A nanobody against a YjgF-family protein from Saliniramus

A tryptophan at the very end of the target chain was the most distinctive residue of this site, its large ring surrounded by loop and framework side chains of the starting nanobody. The target was a putative translation initiation inhibitor of the YjgF family from Saliniramus. All structures and outcomes here were computed predictions, and none was measured in an experiment.

Target sequence: MRRFITTTQSPEAEFGFARAVIQDPFVFLSCVYGYDPESMTMPEDVTQQTCNCWDSIAATLQGAESALEEIVKARICVTDPAYGEPVLDACARRMAEILPASTLMVVSGLMRPEMKVGIEVTAMWSLAREW

Starting nanobody: QVQLVETGGGLVQAGGSLRLSCAASGNSISGMRLGWFRQAPGKQRELVAAISSLGDTYYADSVKGRFTISRDNTKGSVYLQMNSLKPEDTAVYYCAAKAFYEDGSTETYWGRGTQVTVSS

Backbone model:
């Protein structure tokens, strides 16, 4: 059975997408951006935006009874080549023991000019995986 | 912290049935993945059945159609109904619970085990 994780955030419901879609054995997360989860402000520093993305990903995965260790694919978008190395460095701190298939690409922009990074992940949610 | 205590093991003749129960105390298990493992003498511990908090189930090929896992989040319990038992099902059976934390990490809690012996 397909299940959805939604938030109270207006854009997801308004634009017809979910925070995450659970379709056994996969959990598909919509792209996250680096907003501070409490203030909903976007920090200037791209490394802080990246850390905020991973915190949001981790919290979303918990709601799907999954974890960072179950991520199998990551797609990382940055808006400037200069952000590539600092973003990859920040991502490595969260992905080092996970080793997902990963792609970083430089895009012409994200939906808002303050957004410097976006991260989309897929986890393989499986009860048969090691405990 | 979660403590798990298994009950319901024992001696049964081949073809018979047993129902294992696992009572959890401490933190709630409602958001946890629950499972039963077994370890026969001289063998590696193996996953027998698992159940998510949303009711999705997994069974090892050797037990499919004979065993049923279930959970009661209100009582904090997980069960394993074992039918059509065979001598090869003889093992110590362990209850396990896997917690998922908001920081993306996990933790697994183990019970002490209960012996199941199936005589021919």

Numbering ran sequentially along each chain, without an antibody scheme. The target's Trp131 lay among binder residues Arg33, Phe37, Ala96, Lys98 and Thr108, and Arg33 and Lys98 also formed salt bridges with target Glu70 and Glu69, respectively. The binder's CDR2 faced target Arg3, Glu65, Trp125 and Leu127, while CDR3 ran along the target from Ala59 to Leu68. Each trial was compared with the best design so far, called the parent.

Trial 1 put tyrosine in place of Leu54 in CDR2 and phenylalanine in place of Tyr101 in CDR3, and came out ahead in the prediction. Tyr54 kept the leucine's contact with target Arg3 and added a hydrogen bond to the backbone of target Gly63, which a leucine side chain could not offer. Either ring at 101 only grazed target Ala58 and Gln62, while binder Glu102 gained contact with Gln62. Position 54 seemed the likelier contributor, but neither replacement was tested alone. Both were carried forward.

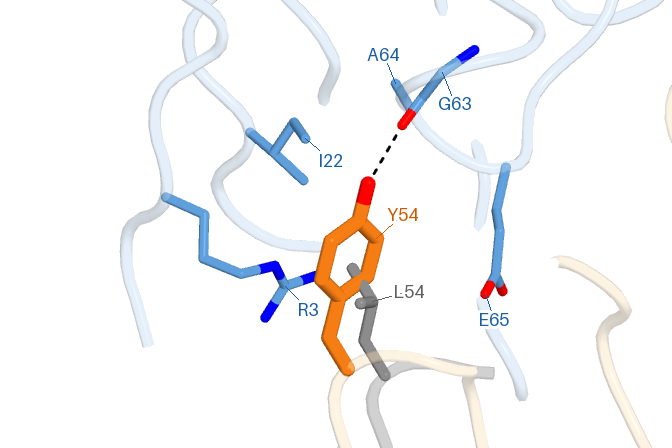
Tyrosine in place of Leu54, with the old side chain gray, the new one orange, and target residues including Arg3, Gly63 and Glu65 blue. In every panel, a dashed line is a polar contact in that particular model; a bond that most other predictions lack is treated as absent in the text.

In trial 2, with glycine in place of Tyr58 in CDR2, the modelled interaction got stronger. The tyrosine had rested against target Leu127 and Ala128, whereas glycine scarcely reached Leu127. Binder Leu47 traded target Ala128 for Trp131, and binder Arg33 gained a hydrogen bond to that tryptophan's backbone. Removing the ring may have let the target's tail settle better, although binder Asp56 now sat near the like-charged target Asp24. The glycine joined the parent.

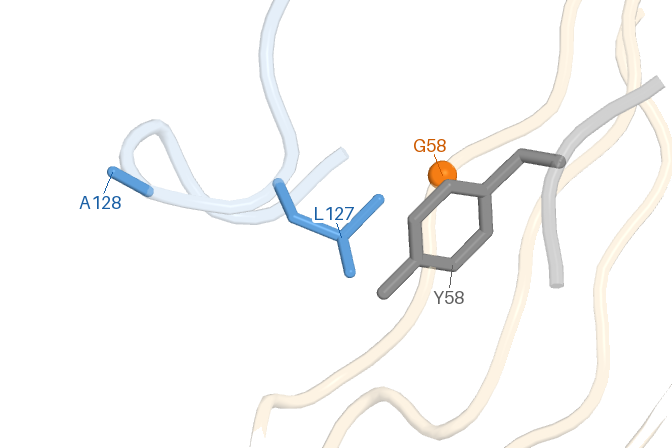
Glycine in place of Tyr58, beside target Leu127 and Ala128.

Trial 3, serine in place of Lys98 and lysine in place of Glu102 in CDR3, was predicted to diminish binding greatly. The variant could not be placed reliably, leaving only the old contacts to interpret. Serine was too short and lacked the charge to reproduce Lys98's salt bridge with target Glu69, and probably gave up its contacts with target Trp131 too. Reversing the charge beside target Ala59 may also have contributed.

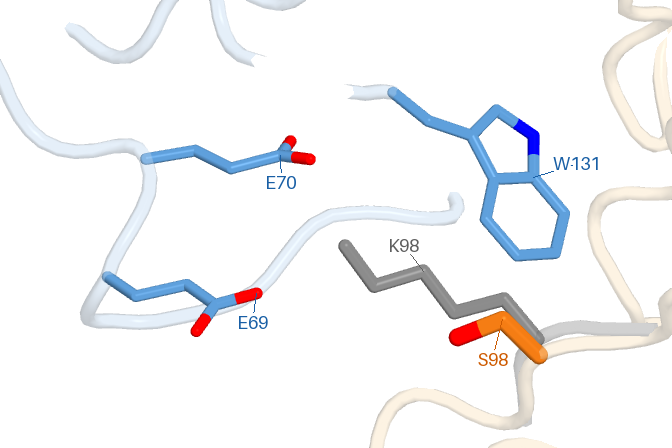
Serine in place of Lys98, laid onto the parent's pose near target Glu69, Glu70 and Trp131.

With leucine in place of both Ser52 in CDR2 and Glu102, trial 4 came out far behind in the prediction. Ser52 had only brushed target Glu65, while Leu52 pressed against it and target Trp125. Leu102 touched target Ala59 and Gln62 but lacked the backbone hydrogen bond to Ala59, and binder Arg33 lost its bond to target Trp131. The added hydrophobic contact apparently did not repay those losses.

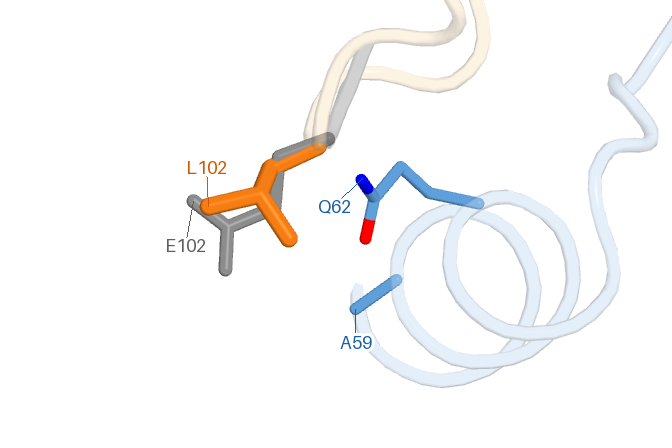
Leucine in place of Glu102, with target Ala59 and Gln62.

Trial 5 introduced tryptophan in place of Asp56 in CDR2 and histidine in place of Glu102, and the modelled interaction got much weaker. No dependable arrangement emerged. Tryptophan removed the charge that had paired with target Arg3 and added considerable bulk, a plausible cost that could not be separated from the change beside target Ala59.

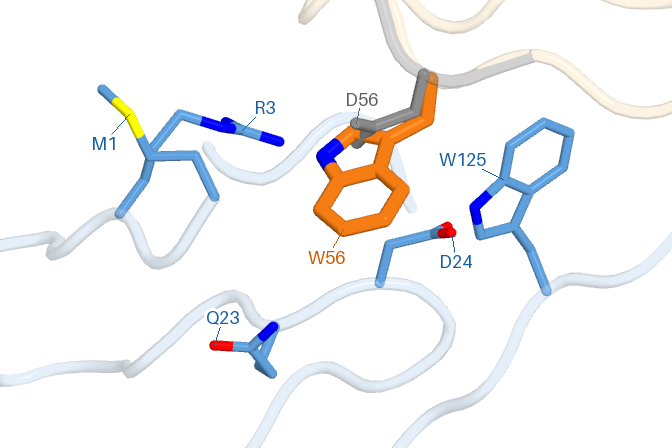
Tryptophan in place of Asp56, overlaid on the parent's pose with target Arg3, Asp24 and Trp125.

Leucine in place of both Asp103 and Gly104 in CDR3 left trial 6 far behind in the prediction. Its binding geometry was uncertain. Asp103 had made only glancing contact with target Ala58, Leu68 and Arg94, but Gly104 had shared a backbone hydrogen bond with Leu68. Such a close approach may have depended on glycine's small size and conformational freedom.

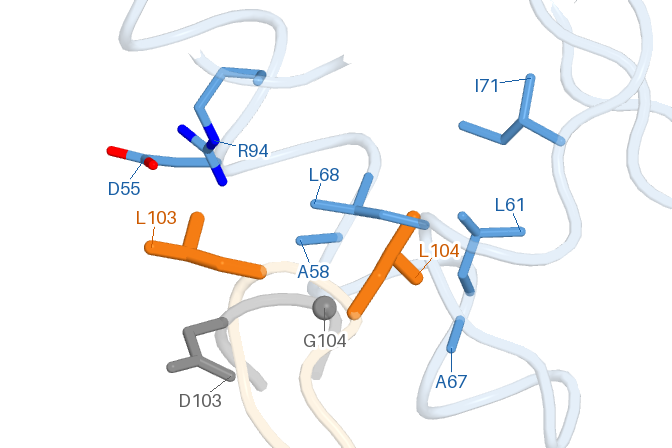
Leucines in place of Asp103 and Gly104, laid onto the parent's pose near target Ala58, Leu68 and Arg94.

Trial 7 combined asparagine in place of Phe100 with methionine in place of Glu102, and was predicted to diminish binding sharply. In the parent, Phe100 spread across target Gln62, Glu65, Ser66 and Ala67, with its backbone hydrogen-bonded to Gln62. A small polar amide probably could not cover that surface, although the second replacement and the lack of a trustworthy structure left the cause open.

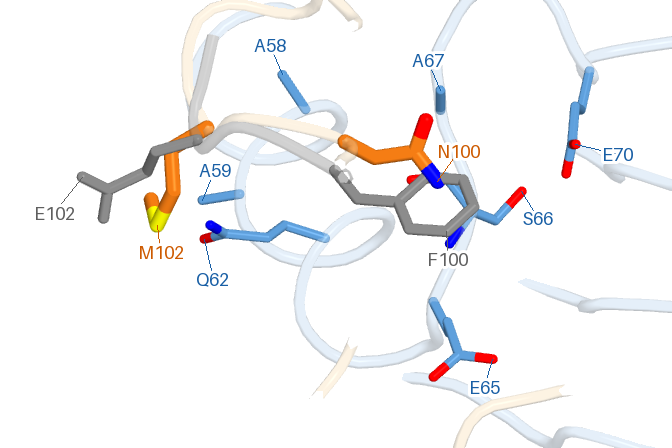
Asparagine in place of Phe100 and methionine in place of Glu102, overlaid on the parent's pose with target Ala59, Gln62 and Glu65 to Ala67.

In trial 8, aspartate in place of Ser52 and leucine in place of Asp56 made the modelled interaction weaker. Asp52 reached target Trp125 but brought a negative charge close to target Glu65. Leu56 lay against target Asp24 and Leu127, relieving one charge repulsion while giving up the salt bridge to target Arg3. The electrostatic balance seemed unfavorable, even with a new hydrogen bond from binder Tyr54 to that arginine.

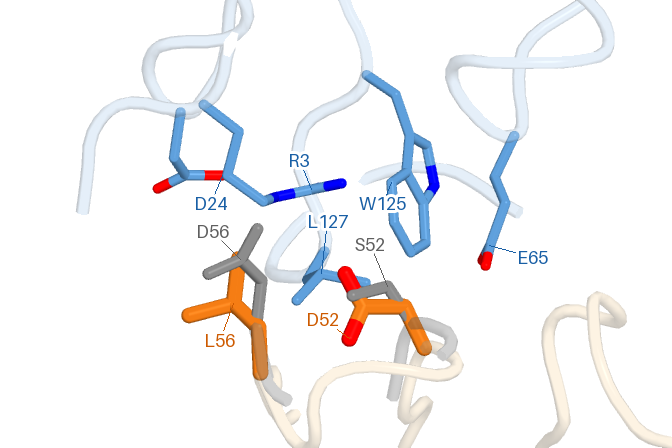
Aspartate in place of Ser52 and leucine in place of Asp56, among target Arg3, Asp24, Glu65, Trp125 and Leu127.

Trial 9 put phenylalanine in place of Tyr54 and methionine in place of Phe100, and came out far behind in the prediction. The new contacts could not be read with confidence. Position 54, by then lying against target Arg3 and Glu65, lost only a hydroxyl, whereas position 100 exchanged a flat ring for a flexible chain. Loss of that ring offered an explanation shared with trial 7, though neither trial isolated it.

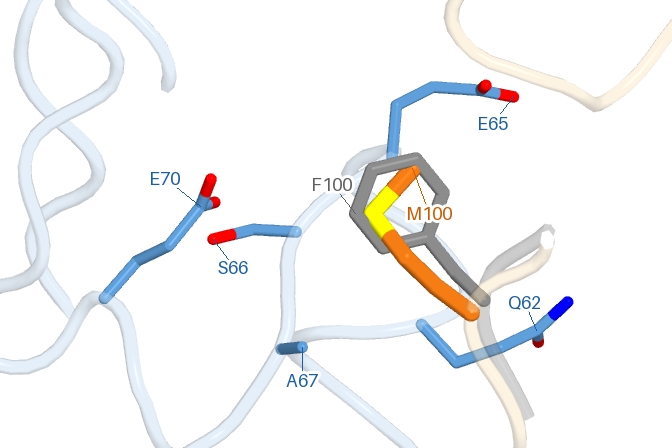
Methionine in place of Phe100, with target Gln62, Glu65, Ser66 and Ala67.

Arginine in place of Gly35 in CDR1, the only replacement in trial 10, made the modelled interaction much weaker. The glycine had sat just within reach of target Trp131. A long charged side chain there probably crowded the space the tryptophan occupied, but no reliable complex was available to confirm this.

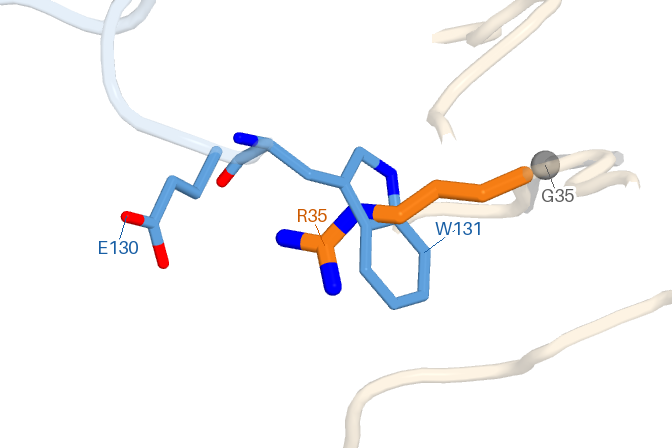
Arginine in place of Gly35, laid onto the parent's pose beside target Glu130 and Trp131.

Trial 11, leucine in place of Gly58 and arginine in place of Phe101, was predicted to boost binding. Where glycine had hardly met the target, Leu58 fitted against its Trp125, Ser126 and Leu127. Arg101 stayed as peripheral to target Ala58 and Gln62 as the phenylalanine had been. The contacts with target Trp131 gained in trial 2 disappeared, so the new hydrophobic packing may have outweighed them, though the arginine's charge could also have helped. Both replacements entered the parent.

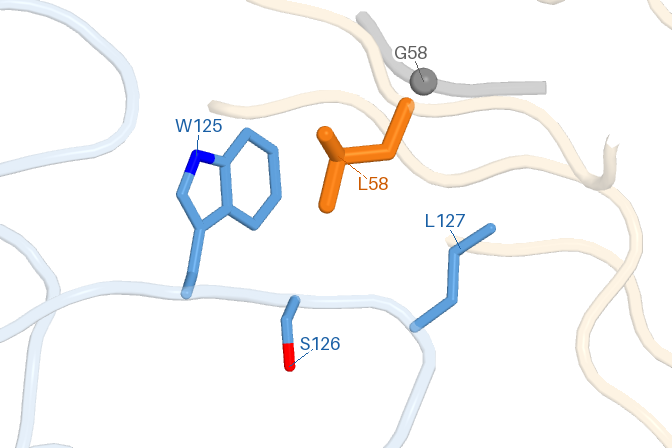
Leucine in place of Gly58, with target Trp125, Ser126 and Leu127.

With asparagine in place of Ser52, trial 12 came out about level in the prediction. Serine had skimmed target Glu65 and Trp125, and asparagine made fuller contact with the tryptophan. A slightly larger neutral, polar residue seemed tolerated without benefit, and the parent kept its serine.

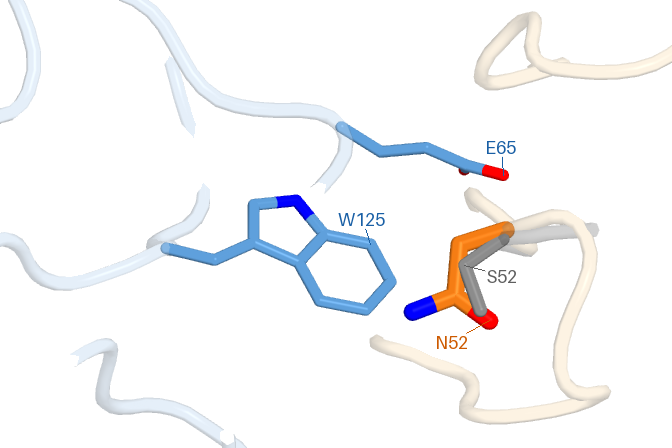
Asparagine in place of Ser52, near target Glu65 and Trp125.

Trial 13 brought proline in place of Arg33 in CDR1 and threonine in place of Leu58, and the modelled interaction got far weaker. The nanobody found no well-defined position. Arg33 had tied together much of the target site, pairing with Glu70, hydrogen-bonding to the Glu65 backbone and lying against Trp125 and Trp131. Proline had neither the reach nor the charge for this, and threonine offered less hydrophobic surface than leucine, so both could have hurt.

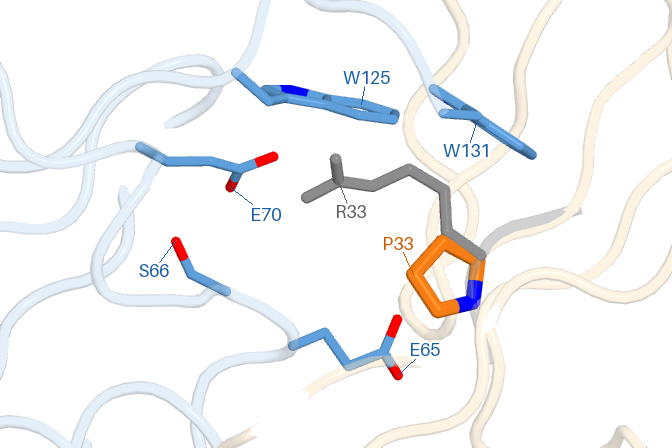
Proline in place of Arg33, overlaid on the parent's pose with target Glu65, Glu70, Trp125 and Trp131.

Tyrosine in place of Arg101 and aspartate in place of Glu102 put trial 14 behind in the prediction. Position 101 remained marginal to the interface. Asp102 kept the charge but lost the backbone hydrogen bond to target Ala59, making only faint contacts with that helix. Because this bond involved the main chain, any effect of the shorter side chain was presumably indirect, through the seating of the loop.

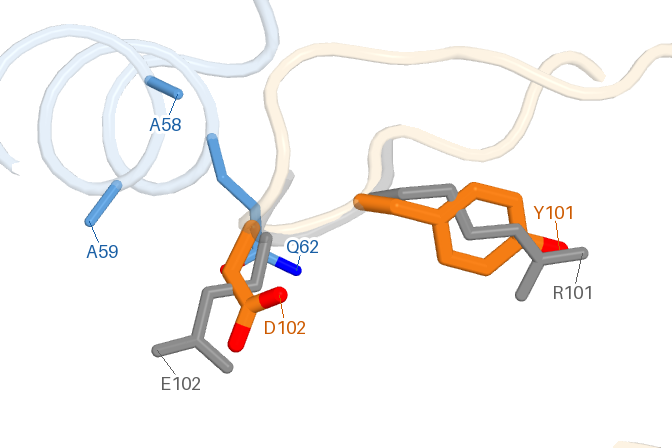
Tyrosine in place of Arg101 and aspartate in place of Glu102, beside target Ala58, Ala59 and Gln62.

In trial 15, proline in place of Ser52 was predicted to diminish binding greatly. Proline made more contact than serine, resting on target Trp125 and Leu127. However, binder Asp56 lost its salt bridge with target Arg3 and its contact with Asp24, and binder Arg33 came away from target Trp131. The constrained backbone probably distorted CDR2 at the expense of its neighbors.

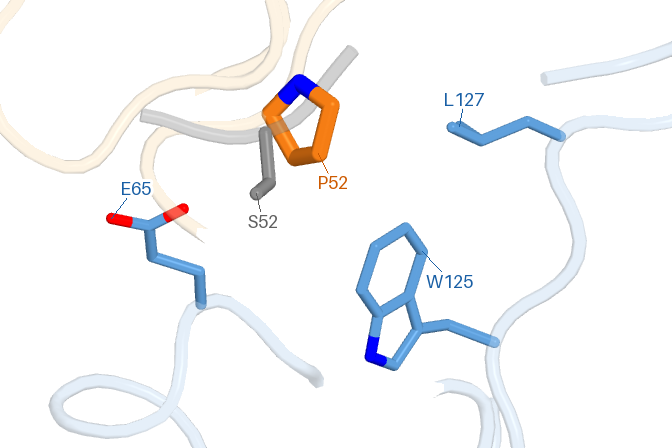
Proline in place of Ser52, with target Glu65, Trp125 and Leu127.

Trial 16 put phenylalanine in place of Asp56 and tyrosine in place of Leu58, and came out far behind in the prediction. Phe56 met target Ile22, Asp24 and Trp125 but could not form the salt bridge to Arg3. Tyr58 touched target Leu127 and Ala128, abandoning Trp125 and Ser126. Binder Arg33 likewise moved from Trp125 to Leu127, and binder Glu102 lost its packing against target Ala59, suggesting a wider shift of the interface.

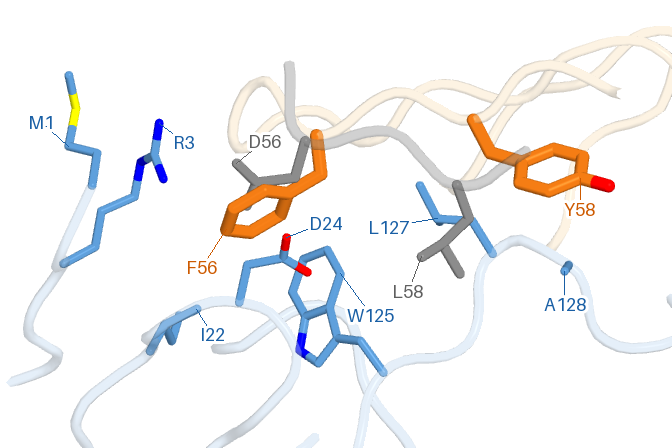
Phenylalanine in place of Asp56 and tyrosine in place of Leu58, among target Arg3, Ile22, Asp24, Trp125 and Leu127.

In trial 17, asparagine in place of Tyr54 and tyrosine in place of Leu58 made the modelled interaction much weaker. Asn54 retained target Arg3 but not Glu65, Tyr58 retained only target Leu127, and binder Ala50 lost target Trp131. Together with trials 2 and 16, this suggested that tyrosine fitted position 58 poorly, although the smaller residue at 54 may have shared the blame.

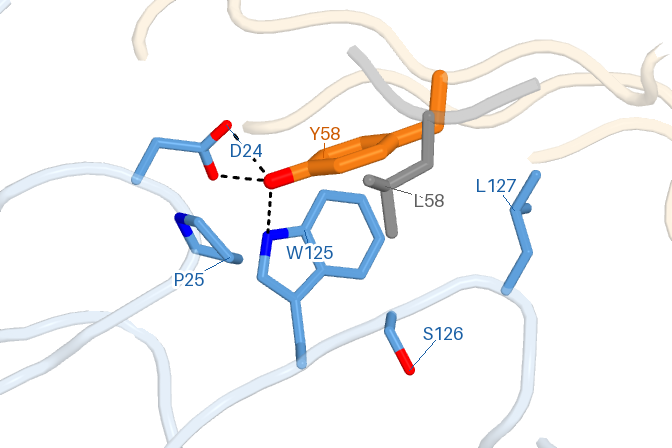
Tyrosine in place of Leu58, near target Trp125, Ser126 and Leu127.

The best design overall came from trial 11, with tyrosine in place of the original Leu54, leucine in place of Tyr58 and arginine in place of Tyr101. It came out far ahead of the start in the prediction, and its interface was modelled with confidence.

Final nanobody: QVQLVETGGGLVQAGGSLRLSCAASGNSISGMRLGWFRQAPGKQRELVAAISSYGDTLYADSVKGRFTISRDNTKGSVYLQMNSLKPEDTAVYYCAAKAFREDGSTETYWGRGTQVTVSS

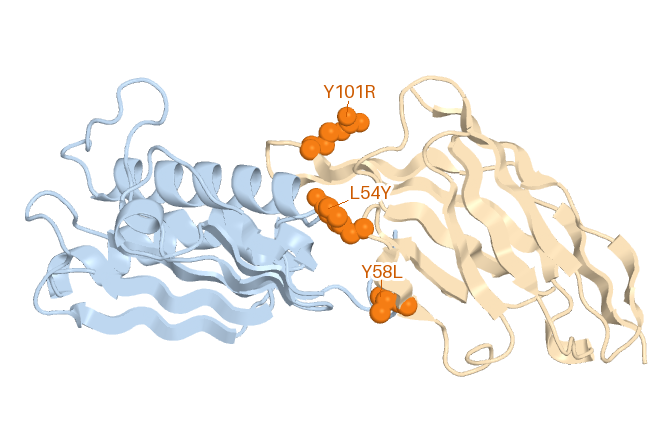
The whole final complex, with the target pale blue, the binder pale orange and the side chains that differ from the start as orange spheres.

The predictions favored a binder that enclosed target Trp131, with glycine at 35 apparently leaving room and the long, positive Arg33 and Lys98 reaching target Glu70 and Glu69. In CDR3 they favored keeping aromatic Phe100, along with Glu102 and Gly104 and their backbone hydrogen bonds, while position 101 accepted both rings and arginine. In CDR2 they favored a small neutral, polar residue at 52, tyrosine at 54 and aspartate at 56 facing target Arg3, and leucine at 58 against target Trp125 to Leu127. Many of these preferences rested on paired replacements. The clearest things to avoid, each tested alone, were arginine at 35, proline at 52 and tyrosine at 58. More generally, the predictions went against extra hydrophobic contact when it cost the salt bridge to target Arg3 or the backbone hydrogen bond to target Ala59.